# Redesigning a minibinder against an antibiotic biosynthesis monooxygenase

The starting design was a 94-residue minibinder that laid its second and third helices against an antibiotic biosynthesis monooxygenase from Novosphingobium sp. All structures and outcomes here were computed, with effects inferred by comparing predicted complexes, and none was measured.

Target sequence: MITYIAHMRVRRENSDAYKALIDEMAANVQAHEPGVVFYESFISDSDPEAWVVIEVYRDEAAFKAHWETDYIRPSVERTKPLIEEGSLEIRRYVSP

Starting binder: SDAEEELLEILEEYPDVREFAEDFAEDFALSLIKLLKDDDDSDYESDKKFYIEIIANYVKEFYKSESGEELSEELEEYLREYIEELIDEVIENN

From binder helix 2, F20, F24 and F28 covered a patch formed by target F63, W67, R73 and V76. In helix 3, binder S46, D47 and K49 made polar contacts with target K80 and E85, while F50 and Y51 lay against target V76. Binder Y58 sat among target Y4, F63, W67 and I90. Binder N57, E61 and F62 followed the target stretch from L88 to R92.

Each design was compared with its parent, the best design up to that point.

## Design 1: D47Y

As a variant of the starting design, D47Y was predicted to bind more strongly. In helix 3, D47 had formed a salt bridge with target K80. Tyrosine instead packed against target E77 and K80 and hydrogen-bonded to the E77 backbone. Charged side chains have greasy stems, and covering them with a ring may have been worth more than the ion pair.

Elsewhere, binder D27 gained a salt bridge to target R73, while binder D23 lost its bridge to target K64. This design became the parent.

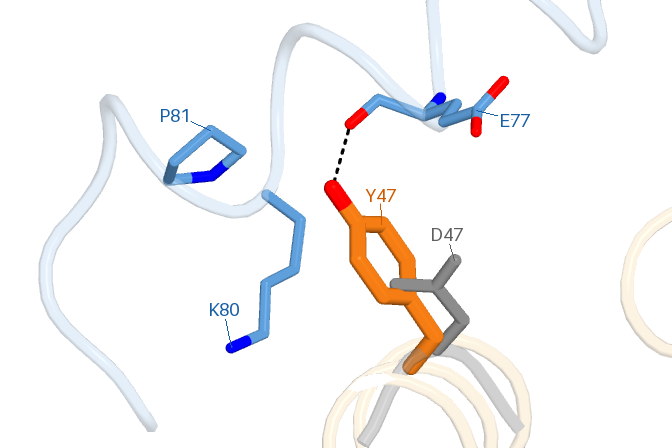
D47Y beside target E77, K80 and P81, with the old side chain gray, the new one orange and target residues blue. In every panel, a dashed line is a polar contact in that particular model; the text follows the consensus of the predictions, so the two can differ.

## Design 2: D23F

The binder was altered by D23F, and its predicted grip stayed about as it was. In the parent, D23 of helix 2 had no lasting contact with the target. Phenylalanine reached target K64, W67 and E68, but the added packing brought no evident benefit. The parent was kept.

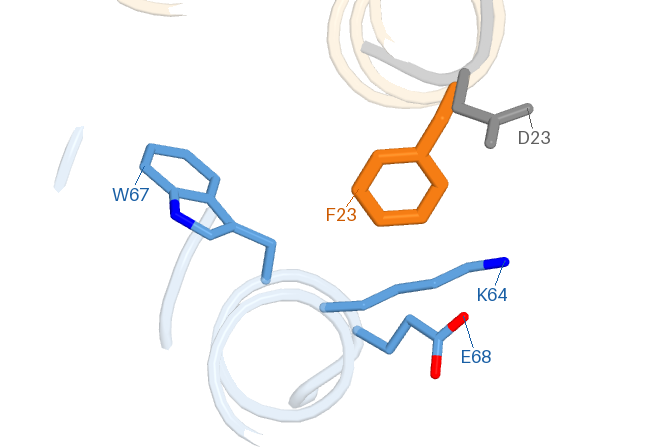
D23F with target K64, W67 and E68.

## Design 3: S31N, Y47F and S65T

The S31N, Y47F, S65T variant's modelled grip was far looser than before. F47 still packed against target E77 and K80 but, lacking a hydroxyl, made no backbone hydrogen bond. At the end of the site, binder S65 had hydrogen-bonded to target R92, which threonine only grazed. In helix 2, N31 improved on serine's faint contact with target R73 and bonded to target E77.

The lost hydrogen bonds may have outweighed the new one, though no replacement could be blamed individually. The parent stayed.

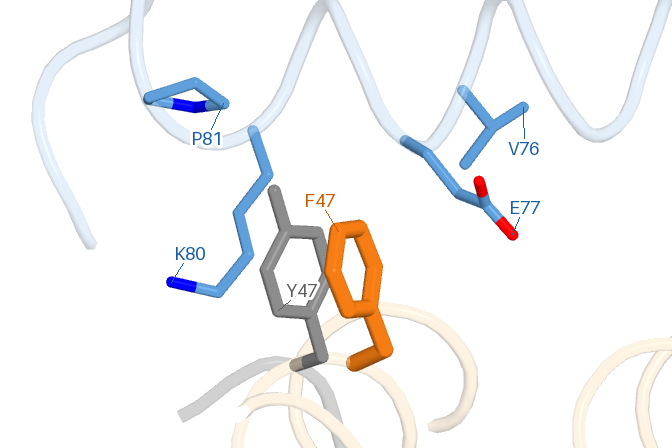
Y47F with target V76, E77, K80 and P81.

## Design 4: F24Y, D27E and S46A

Predicted affinity following F24Y, D27E and S46A turned out much lower. Y24 kept phenylalanine's contact with target W67, bonded to its backbone and reached target I72, but left target F63. The longer E27 lost the salt bridge to target R73, and A46 could not reproduce serine's hydrogen bond to target K80. Even these conservative replacements gave up polar contacts, plausibly because such contacts need exact geometry. None was retained.

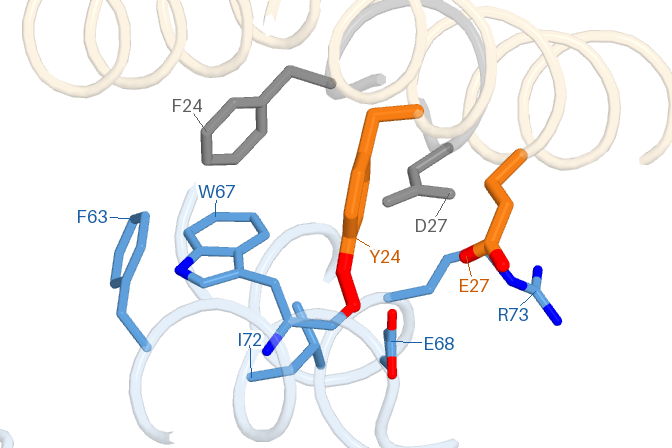
F24Y and D27E with target F63, W67, E68, I72 and R73.

## Design 5: F20L, S31E and F62E

Next came F20L, S31E and F62E, and predicted binding improved. In helix 3, F62 had rested against target R92. Glutamate formed a salt bridge with that arginine, although it also came near the like charge of target E60. E31 similarly packed against target R73 while approaching target E77. L20 gave up phenylalanine's contact with target F63, as did the unchanged binder F24.

Placing acids beside the target's arginines may have paid for the lost packing, but the credit belonged to the set. All three were carried into the new parent.

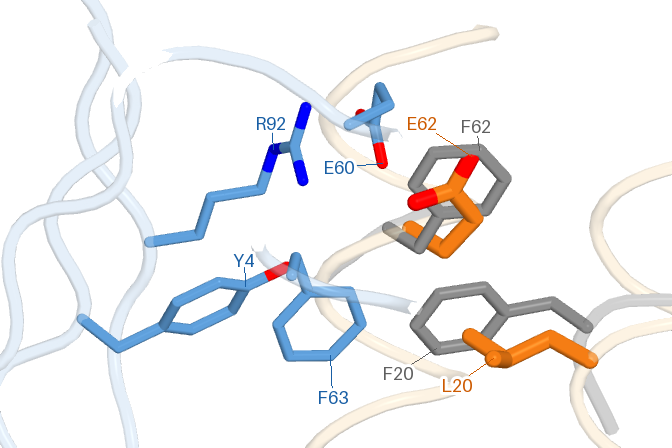
F62E and F20L with target Y4, E60, F63 and R92.

## Design 6: E31K, E61R and E62A

With E31K, E61R and E62A, the binder likely ranked far below the parent. No reliable bound arrangement emerged, so the new contacts were unknown. In the parent, E31 had lain against target R73, and E61 and E62 had formed salt bridges with target R91 and R92, respectively. Removing these acids and putting positive charges near the arginines probably turned attraction into repulsion. The variant was dropped.

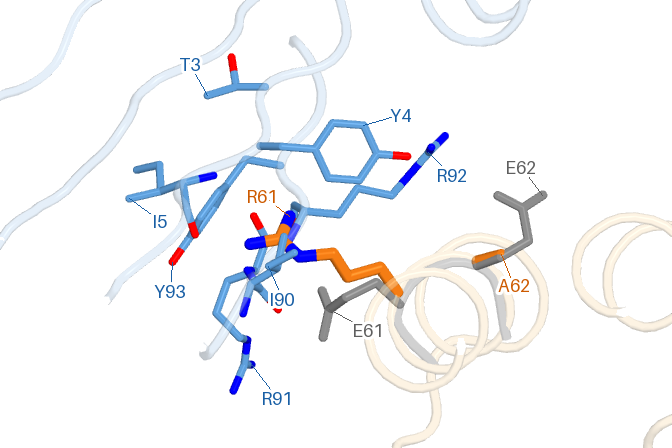
E61R and E62A, laid onto the parent's pose, with target residues including I90, R91 and R92.

## Design 7: F24L, E53Q and N57G

As a variant of the parent, the F24L, E53Q, N57G design was a weaker binder in the prediction. L24 still met target W67, though without an aromatic face. In helix 3, Q53 turned a marginal contact with target L88 into a backbone hydrogen bond. Binder N57 had packed against target E89 and I90 and bonded to the I90 backbone, whereas glycine scarcely reached I90. Either smaller residue could have caused the decline, and the parent was kept.

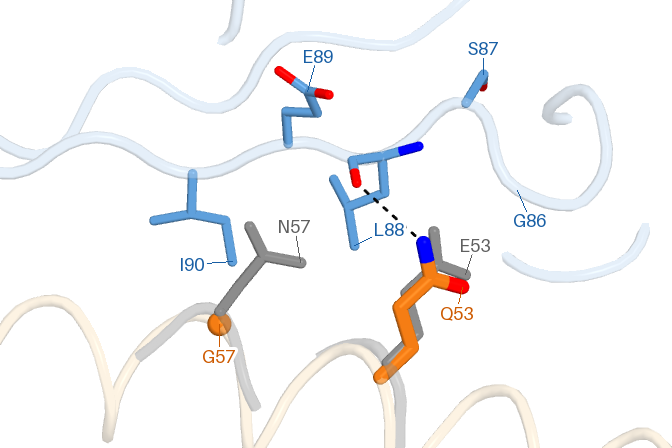
N57G and E53Q with target G86, S87, L88, E89 and I90.

## Design 8: E61D

The binder was altered by E61D alone, and its computed grip loosened greatly. In helix 3, E61 had packed along target I90, R91 and R92. Aspartate kept the hydrogen bond to the R92 backbone but lost the I90 packing and the R91 salt bridge. Binder F50 and N57 also lost contact with target V76 and E89, respectively.

The charge was unchanged, so this position appeared to need glutamate's extra methylene for reach. E61 stayed.

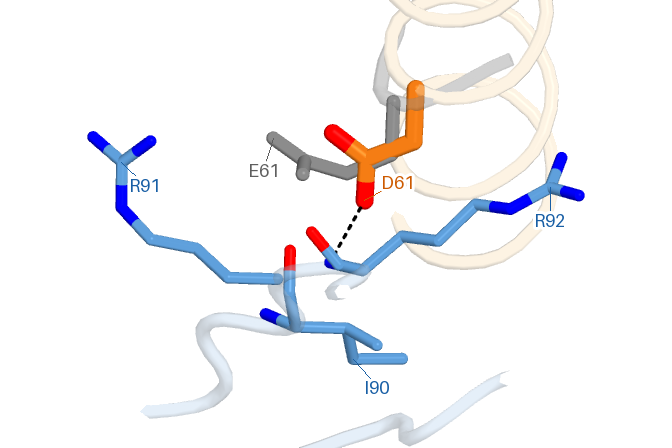
E61D with target I90, R91 and R92.

## Design 9: Y47H, F50Q and N57K

The Y47H, F50Q, N57K variant's predicted grip was much looser than before. H47 still bonded to target E77 but no longer covered target K80. Q50 touched K80 but lost phenylalanine's packing on target V76 and I83. K57 shifted from target E89 and I90 to L88, bonding to its backbone.

Binder Y51 gained a hydrogen bond to target E77, yet polar contacts apparently could not make up for the lost nonpolar packing. The parent stood.

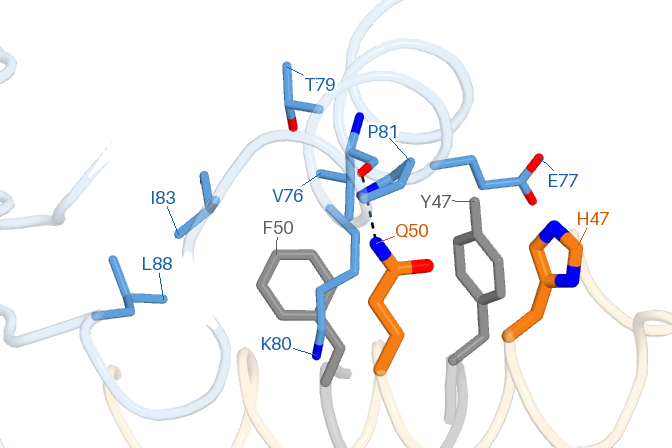
F50Q and Y47H with target residues including V76, E77, K80 and I83.

## Design 10: E53Q

Modelled affinity following E53Q alone turned out essentially unchanged. Glutamate had hardly reached target L88, and glutamine again bonded to its backbone. A new hydrogen bond displaces bonds to water, which may explain the lack of net gain. The result also pointed to F24L, N57G or their combination as the cost in design 7. E53 was kept.

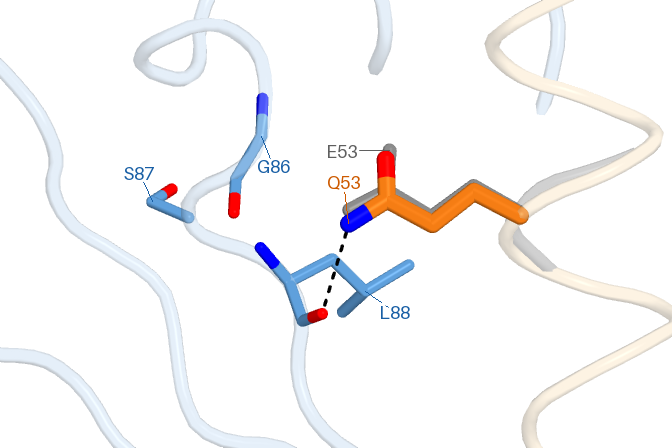
E53Q with target G86, S87 and L88.

## Design 11: L20Q, L35G and E70Q

For L20Q, L35G and E70Q, predicted binding worsened sharply. The binder adopted a different pose, although position 20 in helix 2 and position 70 in a loop had no stable target contact before or after. L35 had only brushed target E77, and glycine lost even that.

The contacts did not explain the result. Glycine in place of leucine may have unsettled helix 2. The variant was discarded.

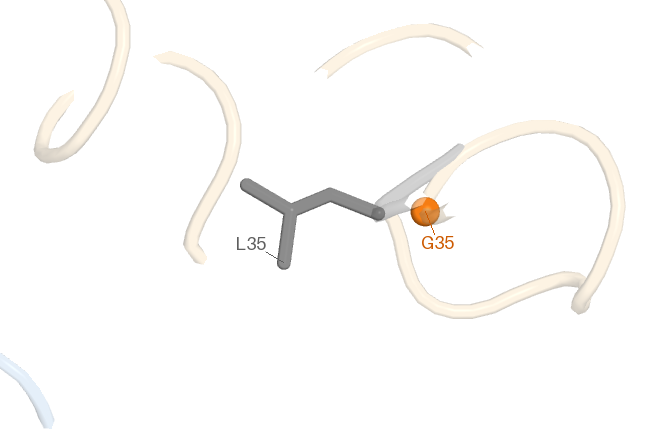
L35G, with the old binder laid onto the new pose and no target residue near enough to draw.

## Design 12: F24R, E31A and E53R

With F24R, E31A and E53R, the binder was expected to rank well below the parent. R53 reached much farther than glutamate, bonding to the backbone of target G86 and L88 and forming a salt bridge with target E89. However, A31 lost contact with target R73, and R24, while still touching target W67, brought a charge to a nonpolar patch. These helix 2 changes may have outweighed anything R53 offered. The parent remained.

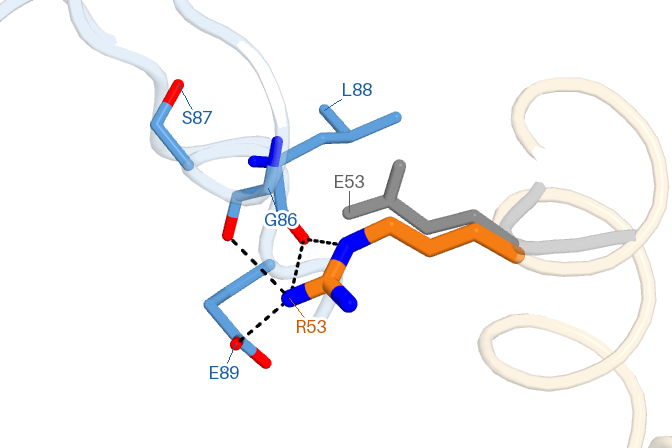
E53R with target G86, S87, L88 and E89.

## Design 13: F24W, Y51V and Y58R

As a variant of the parent, the F24W, Y51V, Y58R design was predicted to be a far weaker binder. It could not be placed on the target with confidence. Previously, binder F24 had met target W67, Y51 had covered target V76, and Y58 had nestled among target Y4, F63, W67 and I90. Burying arginine in that greasy site was a plausible cause, though the bulkier W24 and smaller V51 could also have contributed. None was kept.

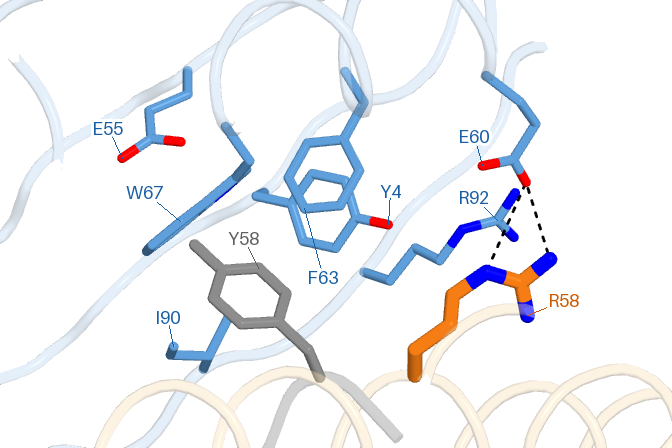
Y58R with target residues including Y4, F63, W67 and I90.

## Design 14: D40R, I54M and N57G

The binder was altered by D40R, I54M and N57G, and its modelled grip tightened. In a binder loop, D40 had made no regular target contact, whereas arginine formed a salt bridge with target E77. In helix 3, I54 had only skimmed target W67, V76 and L88, and the longer, flexible methionine packed against them all.

G57 again gave up asparagine's backbone bond to target I90, and binder D27 lost its bridge to target R73. The gain probably came from R40, M54 or both, although neither was tested alone. All three replacements passed to the new parent.

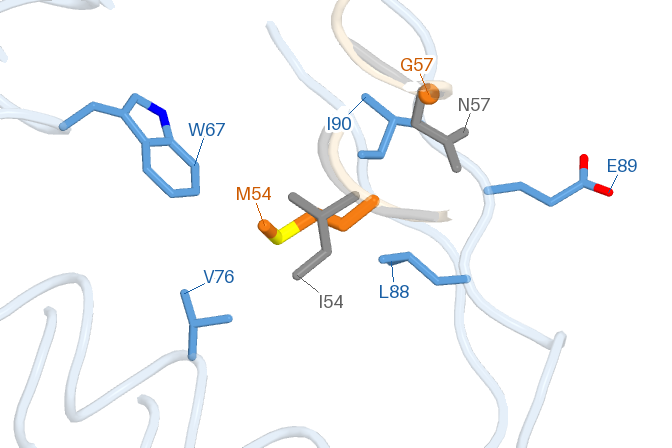
I54M and N57G with target W67, V76, L88, E89 and I90.

## Design 15: L20M, E31Y and K60Y

The L20M, E31Y, K60Y variant's computed grip was far looser than before. Like leucine, M20 only grazed target F63, and binder position 60 in helix 3 stayed out of steady contact. Y31 spread across target R73, P74 and E77, and binder D27 regained its bridge to R73. The contacts offered no clear explanation, although removing the acid beside R73 may have mattered. The parent was retained.

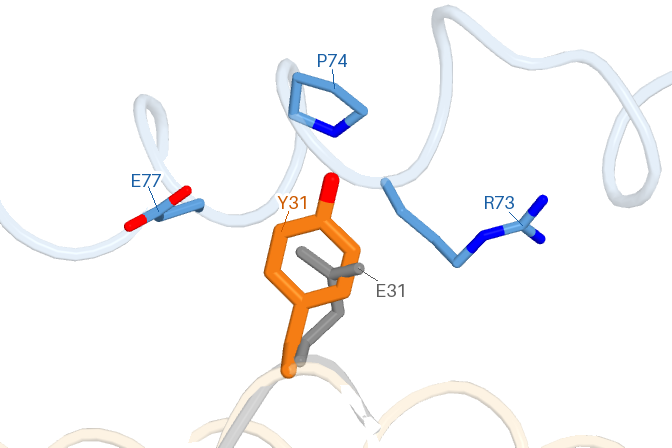
E31Y with target R73, P74 and E77.

## Design 16: R40D, F50Q and E62N

Predicted affinity following R40D, F50Q and E62N turned out much lower. Restoring D40 removed the salt bridge to target E77. Q50 bonded to the backbone of target K80 but, as in design 9, lost phenylalanine's packing on target I83. N62 exchanged the salt bridge to target R92 for hydrogen bonds to target Y4 and R92. Neutral polar contacts seemed poor substitutes for ion pairs and a ring, and the variant was set aside.

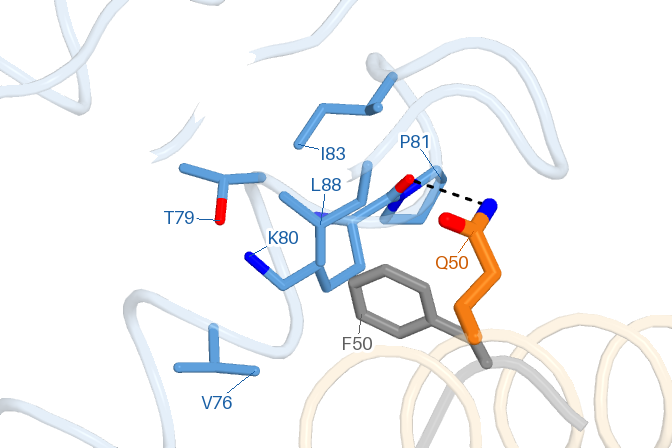
F50Q with target residues including V76, K80 and I83.

## The final design

Design 14 was the best overall, predicted to bind far better than the start and with a confidently modelled interface. It carried F20L, S31E, D40R, D47Y, I54M, N57G and F62E.

Final binder: SDAEEELLEILEEYPDVRELAEDFAEDFALELIKLLKDDRDSDYESYKKFYIEMIAGYVKEEYKSESGEELSEELEEYLREYIEELIDEVIENN

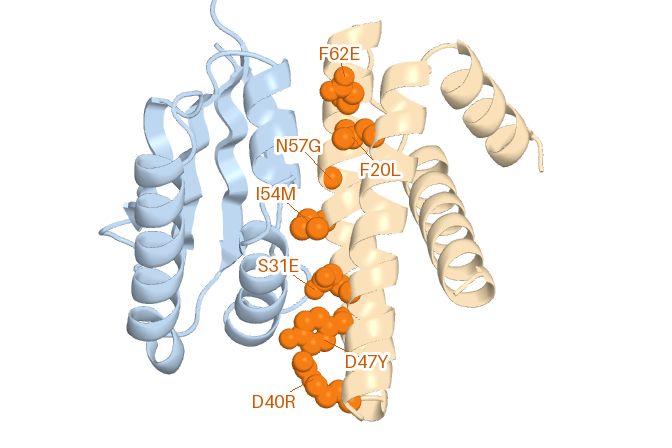
The final complex, with the target pale blue, the binder pale orange and side chains that differ from the start shown as orange spheres.

## What this target wants from a binder

The predictions favored a nonpolar center over target F63, W67, V76, I83, L88 and I90. Binder F24, F28, F50, Y51 and Y58 supplied aromatic rings, and M54 added flexible reach. Tyrosine at binder position 47 combined packing on target K80 with a backbone bond to target E77.

Around that center, they favored complementary charges: binder E31 beside target R73, R40 at target E77, K49 at target E85, and E61 and E62 along target R91 and R92. Binder S46 and S65 contributed hydrogen bonds to target K80 and R92. The clearest evidence came from the single replacements at binder positions 47 and 61, since most others were tested in groups.

The predictions argued against shortening binder E61, removing the acids that faced the target's arginines, or making binder positions 24, 50 and 58 polar or charged. Extra contacts from binder F23 or Q53 brought no predicted gain.